Client: Which surface of the target, a rhodanese-like protein from Serratia, does this minibinder cover?

Target: MSYASAQTFKTHSNVNADSPGRDNYVAQNTAVFERDLTPEVSWQLLNSGAAVLVDIRTPEERKTFGYVEQSALVPWLTGSNKIRNPRFFLELSKVVDKQQQVILLCQTGKRSADAVLAALKAGYAQAYGVQGGIEGARHLPWLKTA

Starting binder: MNEEEQLREFKKEMQKYVADLMDGKVDAKKLKRIKRLARKVRRVLKKSKSPNKPRLEMILNLLEKMIREHEAQ

The two are predicted to dock like this:
Amino acid sequence: MSYASAQTFKTHSNVNADSPGRDNYVAQNTAVFERDLTPEVSWQLLNSGAAVLVDIRTPEERKTFGYVEQSALVPWLTGSNKIRNPRFFLELSKVVDKQQQVILLCQTGKRSADAVLAALKAGYAQAYGVQGGIEGARHLPWLKTA
Amino acid sequence: MNEEEQLREFKKEMQKYVADLMDGKVDAKKLKRIKRLARKVRRVLKKSKSPNKPRLEMILNLLEKMIREHEAQ
């Protein structure tokens, strides 16, 4: 069986449209592996109004570990079982449209990597994550404590 | 170096310079290097068919804006 976890994860983006025929499977996956932005670039895009920042952590995490005041909260996982939020894209559509640049922020970057790939499949062509999540960004002045 | 590797290096370099501009660690000599990089990236992206092109353009647009703001100070 193919390496479905890595290949499936990466092929959901569909960003490799220009690849020639028989080489498509290699080129498409290599091109989409780096959808994260550094915290510095993310902060500058947020402050300039060029991107919308969406906090995809749980409400508990936001309350416990602090938050970015300018961010909207749209949890990627929900409930005590931490399952994928079935309303994620409905809620996301209320705070950003598909043509806007959206930056998805989680605690460490892992959830946002999954969420970015799903957002790309859902038509959010300019979806990005923050490298290292909030934990990678603690040196920046964007966090407020609860 | 293939195009995707070159684009990865451009992304890394541009993001570093964004951080330098934020921190005020940019003298006139470094600003010239940043401007040369920005021009080179723009030339390469004009001809690129890479799926990474939109992301690189987003960062480049930001970097160019920050250069203009730096020069206006």
């Amino acid at each position: 069986m193919s390496y479905a976890s890595a290949q499936t994860f990466k092929t959901h983006s569909n960003v490799n449209a220009d690849s020639p025929g028989r080489d498509n499977y290699v080129a498409q996956n290599t091109a989409v592996f780096e959808r994260d932005l550094t915290p510095e670039v993310s902060w500058q895009l947020l402050n300039s109004g060029a991107a919308v920042l969406v906090d995809i952590r749980t409400p508990e995490e936001r309350k416990t570990f602090g938050y970015v005041e300018q961010s909207a909260l749209v949890p990627w996982l929900t409930g005590s079982n931490k399952i994928r939020n079935p309303r994620f894209f409905l809620e996301l559509s209320k705070v950003v449209d598909k043509q806007q640049q959206v930056i998805l922020l989680c605690q460490t970057g892992k959830r946002s990597a999954d969420a970015v790939l799903a957002a790309l499949k859902a038509g959010y062509a300019q979806a990005y994550g923050v490298q290292g999540g909030i934990e990678g960004a603690r040196h920046l002045p964007w966090l407020k404590t609860a | 170096m293939n195009e995707e590797e070159q684009l990865r290096e451009f992304k890394k370099e541009m993001q570093k310079y964004v951080a330098d501009l934020m921190d005020g660690k940019v003298d006139a000599k470094k600003l010239k290097r940043i401007k040369r990089l920005a021009r080179k990236v723009r030339r390469v992206l004009k001809k690129s068919k890479s799926p990474n092109k939109p992301r690189l353009e987003m960062i480049l647009n930001l970097l160019e804006k920050m250069i203009r703001e730096h020069e206006a100070q």

Consultant: It covers the target's loop from Glu34 to Thr38 and the helix that follows, with Tyr128 alongside. The loop is rich in charges, while Leu37, Val41 and Leu45 offer a nonpolar patch. The binder meets this surface with its first and third helices. All structures and outcomes here are computed predictions, with no binding measurements behind them. Each mutant is compared with the baseline, the best design up to that point.

Client: What happens with serine in place of Pro51, in a binder loop?

Consultant: Predicted affinity decreases. Neither residue keeps a lasting contact with the target, but the binder repositions. It gains contacts elsewhere while its Met58 and Ile59 leave the target's Leu37, and its Leu62 leaves Gln44. Proline's rigid ring may help hold the third helix in position, so the binder keeps it.

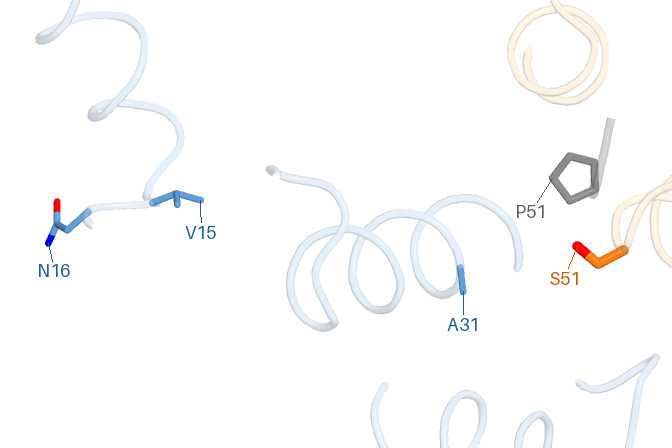
Serine in place of Pro51 near the target's Val15, Asn16 and Ala31, with the old side chain gray, the new one orange and target residues blue. Throughout, dashed lines are the polar contacts of just the one model drawn; the text goes by what most predictions agree on, which may be fewer bonds.

Client: And tryptophan in place of Gln15, in the binder's first helix?

Consultant: That mutant underperforms in silico by a wide margin. Gln15 hydrogen-bonds to the backbone of the target's Thr38 and rests against Thr38 and Val41. With tryptophan, no reliable bound arrangement emerges. The large ring system probably has too little room here, and the swap is dropped.

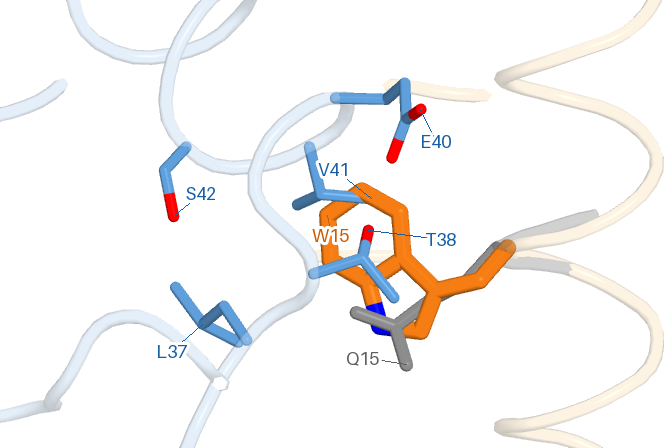
Tryptophan in place of Gln15, laid onto the earlier pose, with the target's Leu37, Thr38, Glu40, Val41 and Ser42.

Client: What about glutamine in place of Arg8, in the same helix?

Consultant: Computed binding goes down sharply. Arg8 lies against the target's Glu34 and forms a salt bridge with it, whereas the mutant cannot be placed with any certainty. Glutamine is shorter and neutral, so losing that charge pair is a plausible cause. Arginine stays.

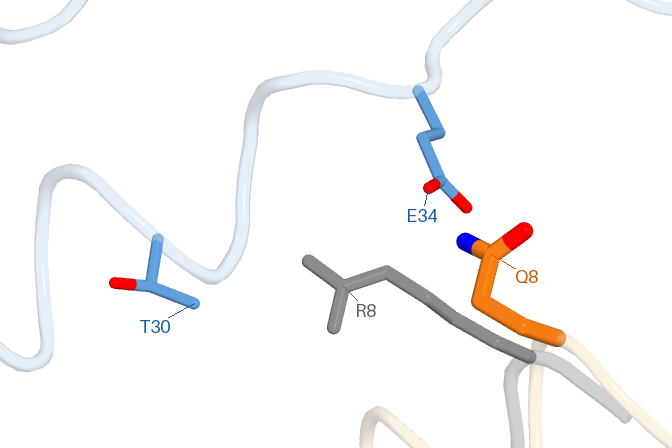
Glutamine in place of Arg8, laid onto the earlier pose, with the target's Thr30 and Glu34.

Client: How does tyrosine in place of Asp23 fare, further along that helix?

Consultant: It comes out far ahead in the prediction. Asp23 has no regular partner on the target, but tyrosine leans against the target's Glu40 and hydrogen-bonds to both Glu40 and His139. Its ring and hydroxyl apparently span a gap that aspartate cannot, and removing a negative charge near Glu40 may help too. This mutant becomes the baseline.

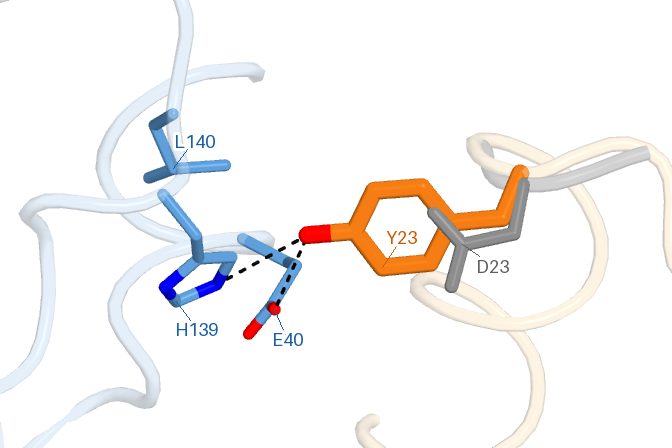
Tyrosine in place of Asp23, with the old binder laid onto the new pose beside the target's Glu40, His139 and Leu140.

Client: What does phenylalanine in place of Leu31 do in the binder's second helix?

Consultant: Predicted affinity is essentially unchanged. Neither side chain engages the target, so the larger nonpolar group seems to have nothing to add to the interface. Leucine remains.

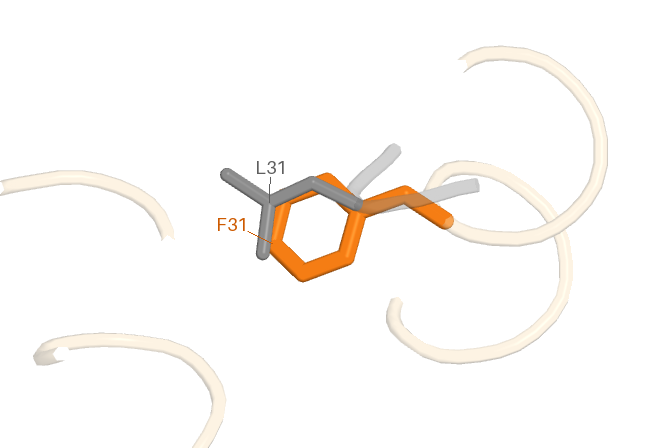
Phenylalanine in place of Leu31, with no target residue close enough to be drawn.

Client: And tryptophan in place of Ile59, in the binder's third helix?

Consultant: It falls far behind in the prediction. In the baseline, Ile59 only grazes the target's Leu37 and Val41, and the mutant yields no dependable complex. A light contact need not mean spare room: tryptophan may wedge the surfaces apart or disturb the binder's own helices. Isoleucine is retained.

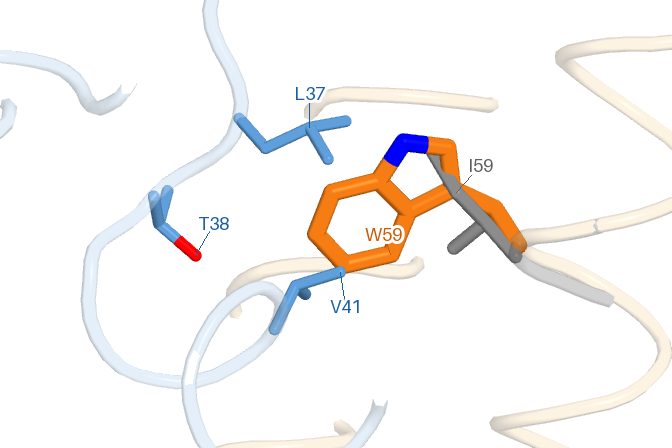
Tryptophan in place of Ile59, laid onto the earlier pose, with the target's Leu37, Thr38 and Val41.

Client: What about glutamate in place of the binder's Gln15?

Consultant: Computed binding holds about level. Glutamate still rests against the target's Thr38 and Val41, but loses the hydrogen bond to the Thr38 backbone. Elsewhere, the binder's Asn52 and Arg55 gain bonds to the target's Phe33 backbone, while its Lys11 loses one to the Glu34 backbone. Taken with the tryptophan result, this suggests that size matters more here than the hydrogen bond. The baseline keeps glutamine.

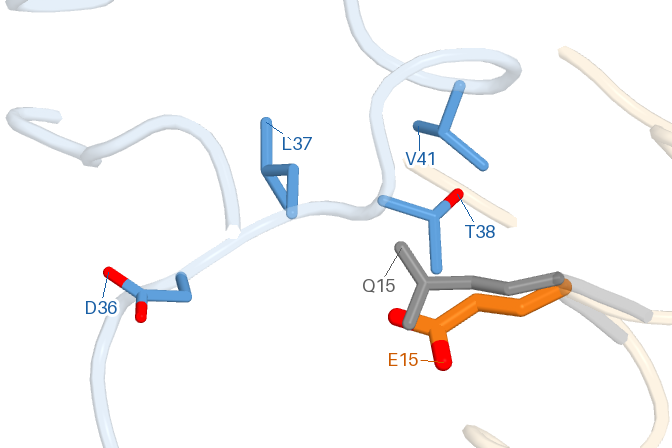
Glutamate in place of Gln15, with the target's Asp36, Leu37, Thr38 and Val41.

Client: How about serine in place of Glu5, near the start of the binder's first helix?

Consultant: The mutant performs much like the baseline in silico. Neither residue holds on to the target, so this negative charge appears dispensable. The swap is not carried forward.

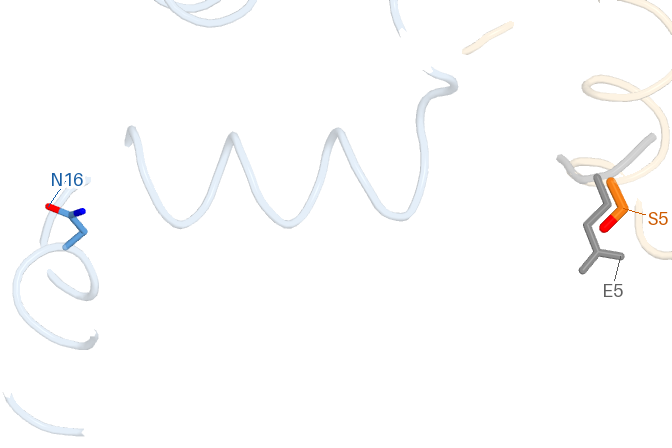
Serine in place of Glu5, with the target's Asn16.

Client: And arginine in place of Lys16, midway along that helix?

Consultant: The prediction puts it about even. The binder sits somewhat differently, but both side chains are positive and neither finds a consistent target partner. The contacts don't explain the movement, and lysine stays.

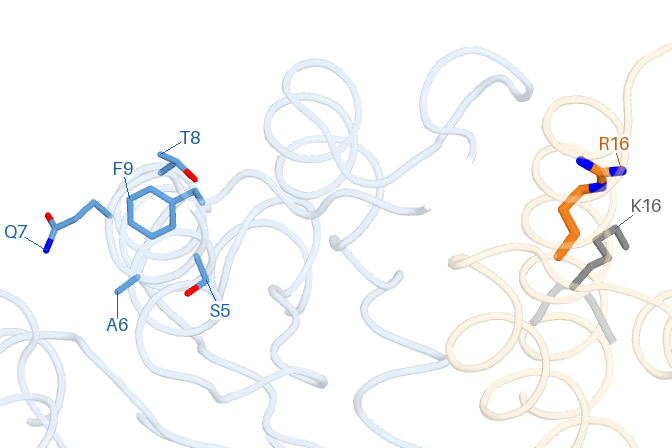
Arginine in place of Lys16, with the target's Ser5, Ala6, Gln7, Thr8 and Phe9.

Client: What happens with glutamate in place of Arg55, in the binder's third helix?

Consultant: Predicted affinity increases. Arg55 lies against the target's Arg35 and Tyr128, which puts two positive charges close together. Glutamate keeps both contacts and presumably relieves the repulsion, although no salt bridge appears. The binder's Lys11 loses its hydrogen bond to the target's Glu34 backbone, yet the net result is favorable. Glu55 joins Tyr23 in the baseline.

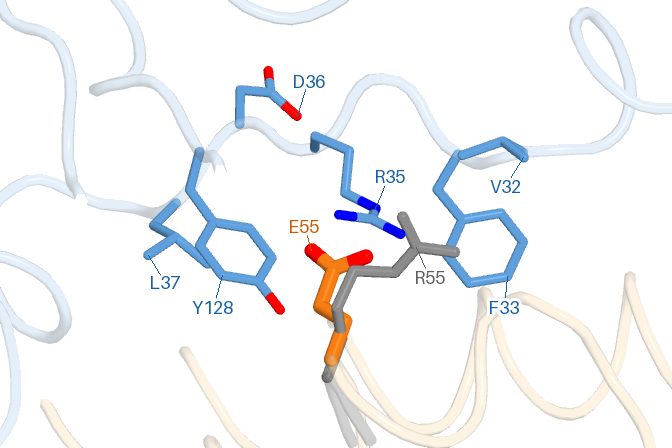
Glutamate in place of Arg55, with the target's Val32, Phe33, Arg35, Asp36, Leu37 and Tyr128.

Client: What about alanine in place of Val18, in the binder's first helix?

Consultant: Computed binding goes down steeply. Val18 nestles against the target's Val41, whereas alanine only skims Val41 and Gln44. The binder also moves: despite some new contacts, its Leu7 and Arg8 come off the target's Phe33, and its Lys11 loses a hydrogen bond to the Asp36 backbone. Valine's branched side chain likely fills a space that steadies the whole helix, and it stays.

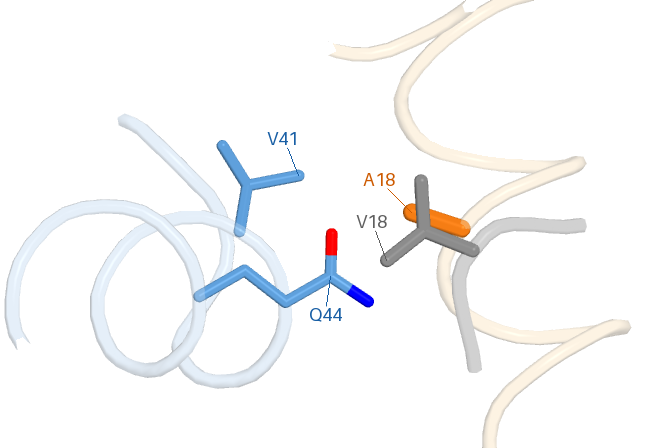
Alanine in place of Val18, with the target's Val41 and Gln44.

Client: And leucine in place of Glu4, at the beginning of that helix?

Consultant: Predicted affinity hardly moves. Glu4 just brushes the target's Phe33, while leucine settles against both Ala31 and Phe33, and the binder's Lys11 regains its bond to the Glu34 backbone. Added nonpolar contact at this edge seems to count for little, so the swap is set aside.

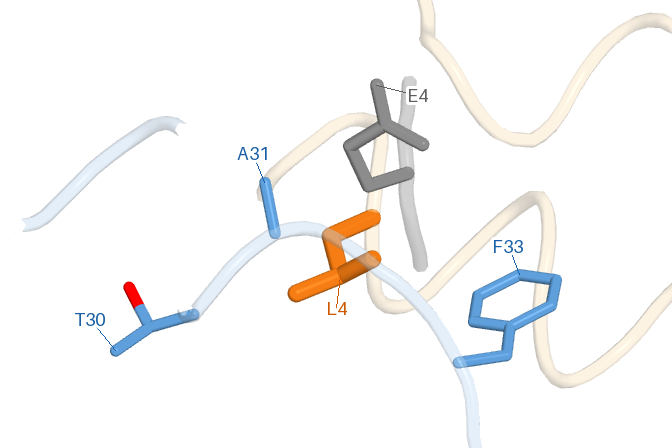
Leucine in place of Glu4, with the target's Thr30, Ala31 and Phe33.

Client: How does alanine in place of Lys11 do, also in the first helix?

Consultant: It comes out roughly level in the prediction. Lys11 forms a salt bridge with the target's Asp36 and a hydrogen bond to its backbone. Alanine gives up both and only grazes Phe33, and the binder's Ile59 loses contact with the target's Leu37. The contacts don't explain why this costs so little. The baseline retains lysine.

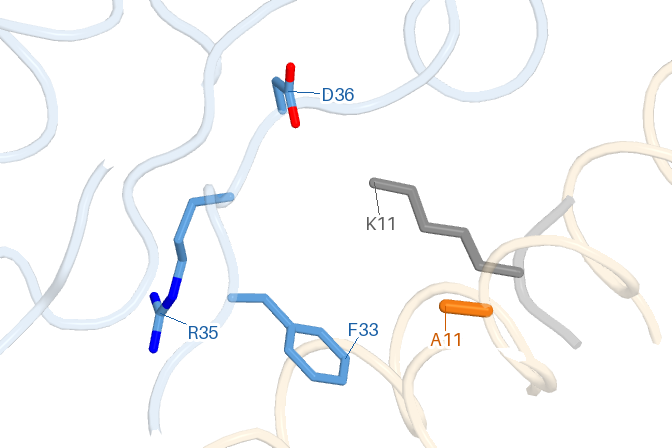
Alanine in place of Lys11, with the target's Phe33, Arg35 and Asp36.

Client: What about phenylalanine in place of Leu21, later in that helix?

Consultant: Computed binding stays about the same. Although the binder's neighboring Met22 is in the interface, neither residue at position 21 makes lasting contact with the target. The ring seems tolerated, but is not adopted.

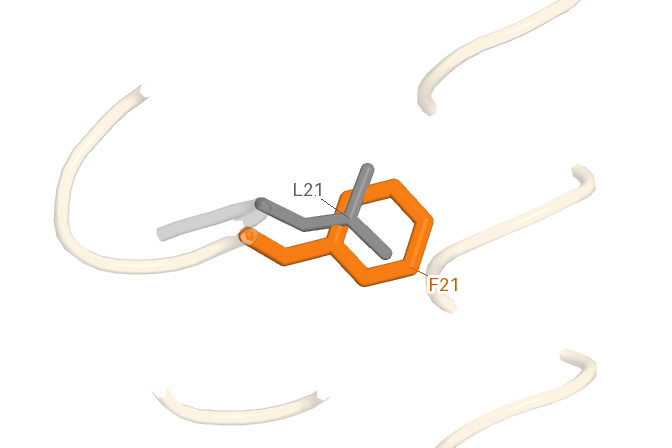
Phenylalanine in place of Leu21, with no target residue close enough to be drawn.

Client: And glutamine in place of the binder's Glu4?

Consultant: It roughly matches the baseline in silico. Glutamate lightly touches the target's Phe33, and glutamine does likewise with Val32 and Phe33. The binder's Lys11 again recovers its bond to the Glu34 backbone. With charged, polar and nonpolar residues faring alike, this position looks permissive, and glutamate stays.

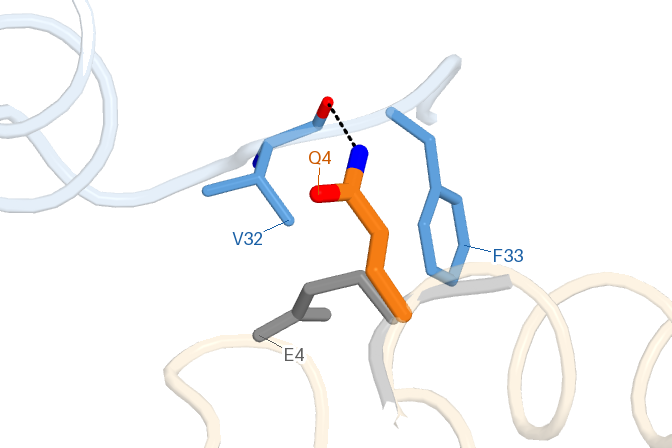
Glutamine in place of Glu4, with the target's Val32 and Phe33.

Client: What does valine in place of Asn52 do in the binder's third helix?

Consultant: Predicted affinity shows no real change. Asn52 hydrogen-bonds to the backbone of the target's Ala31 and Phe33 and lies against Phe33. Valine trades those bonds for nonpolar contact with Val32 and Phe33. Meanwhile, the binder's Glu4 and Arg8 pick up the target's Val32, and its Lys11 bonds to the Glu34 backbone. Gains and losses may cancel, and asparagine remains.

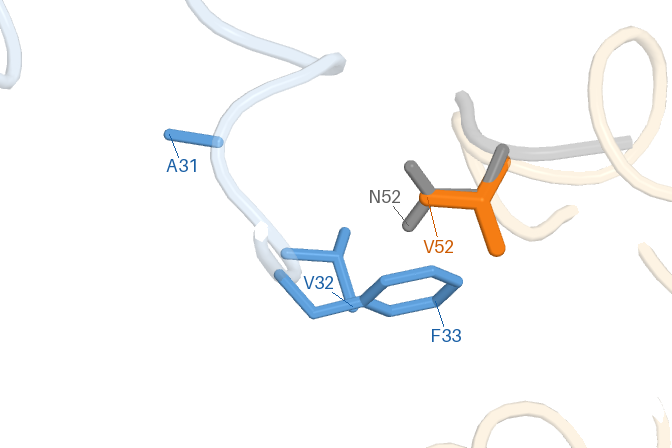
Valine in place of Asn52, with the target's Ala31, Val32 and Phe33.

Client: Which design is best overall?

Consultant: The one with tyrosine in place of Asp23 and glutamate in place of Arg55. It far outperforms the starting binder in silico, and its interface is predicted with confidence.

Final binder: MNEEEQLREFKKEMQKYVADLMYGKVDAKKLKRIKRLARKVRRVLKKSKSPNKPELEMILNLLEKMIREHEAQ

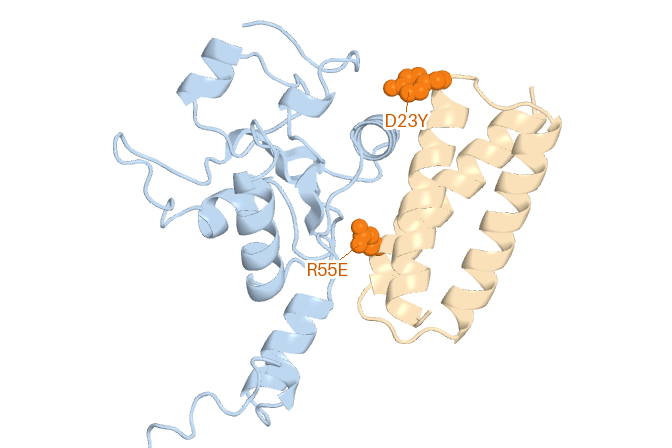
The whole final complex, with the target pale blue, the binder pale orange and the side chains that differ from the start as orange spheres.

Client: So what does this target want from a binder?

Consultant: The predictions favor a snug nonpolar center. The binder's Val18 fits against the target's Val41, while its Met58, Ile59 and Leu62 cover the patch formed by Leu37, Val41 and Leu45. Its Met22 and Met66 extend the contact over the target's Gln44, and its Leu7 and Leu56 meet Phe33. Of these binder positions, only 18 and 59 are probed by swaps.

Around that center, the predictions favor arginine at binder position 8 for the target's Glu34, tyrosine at 23 to reach Glu40 and His139, and glutamate at 55 beside Arg35. Position 15 suits a side chain the size of glutamine or glutamate, and proline at 51 appears to support the fit indirectly. Binder positions 4, 11 and 52 tolerate the swaps tried despite touching the target.

The predictions argue against tryptophan at binder positions 15 or 59, shrinking Val18, removing the positive charge at 8, and setting a positive charge against the target's Arg35.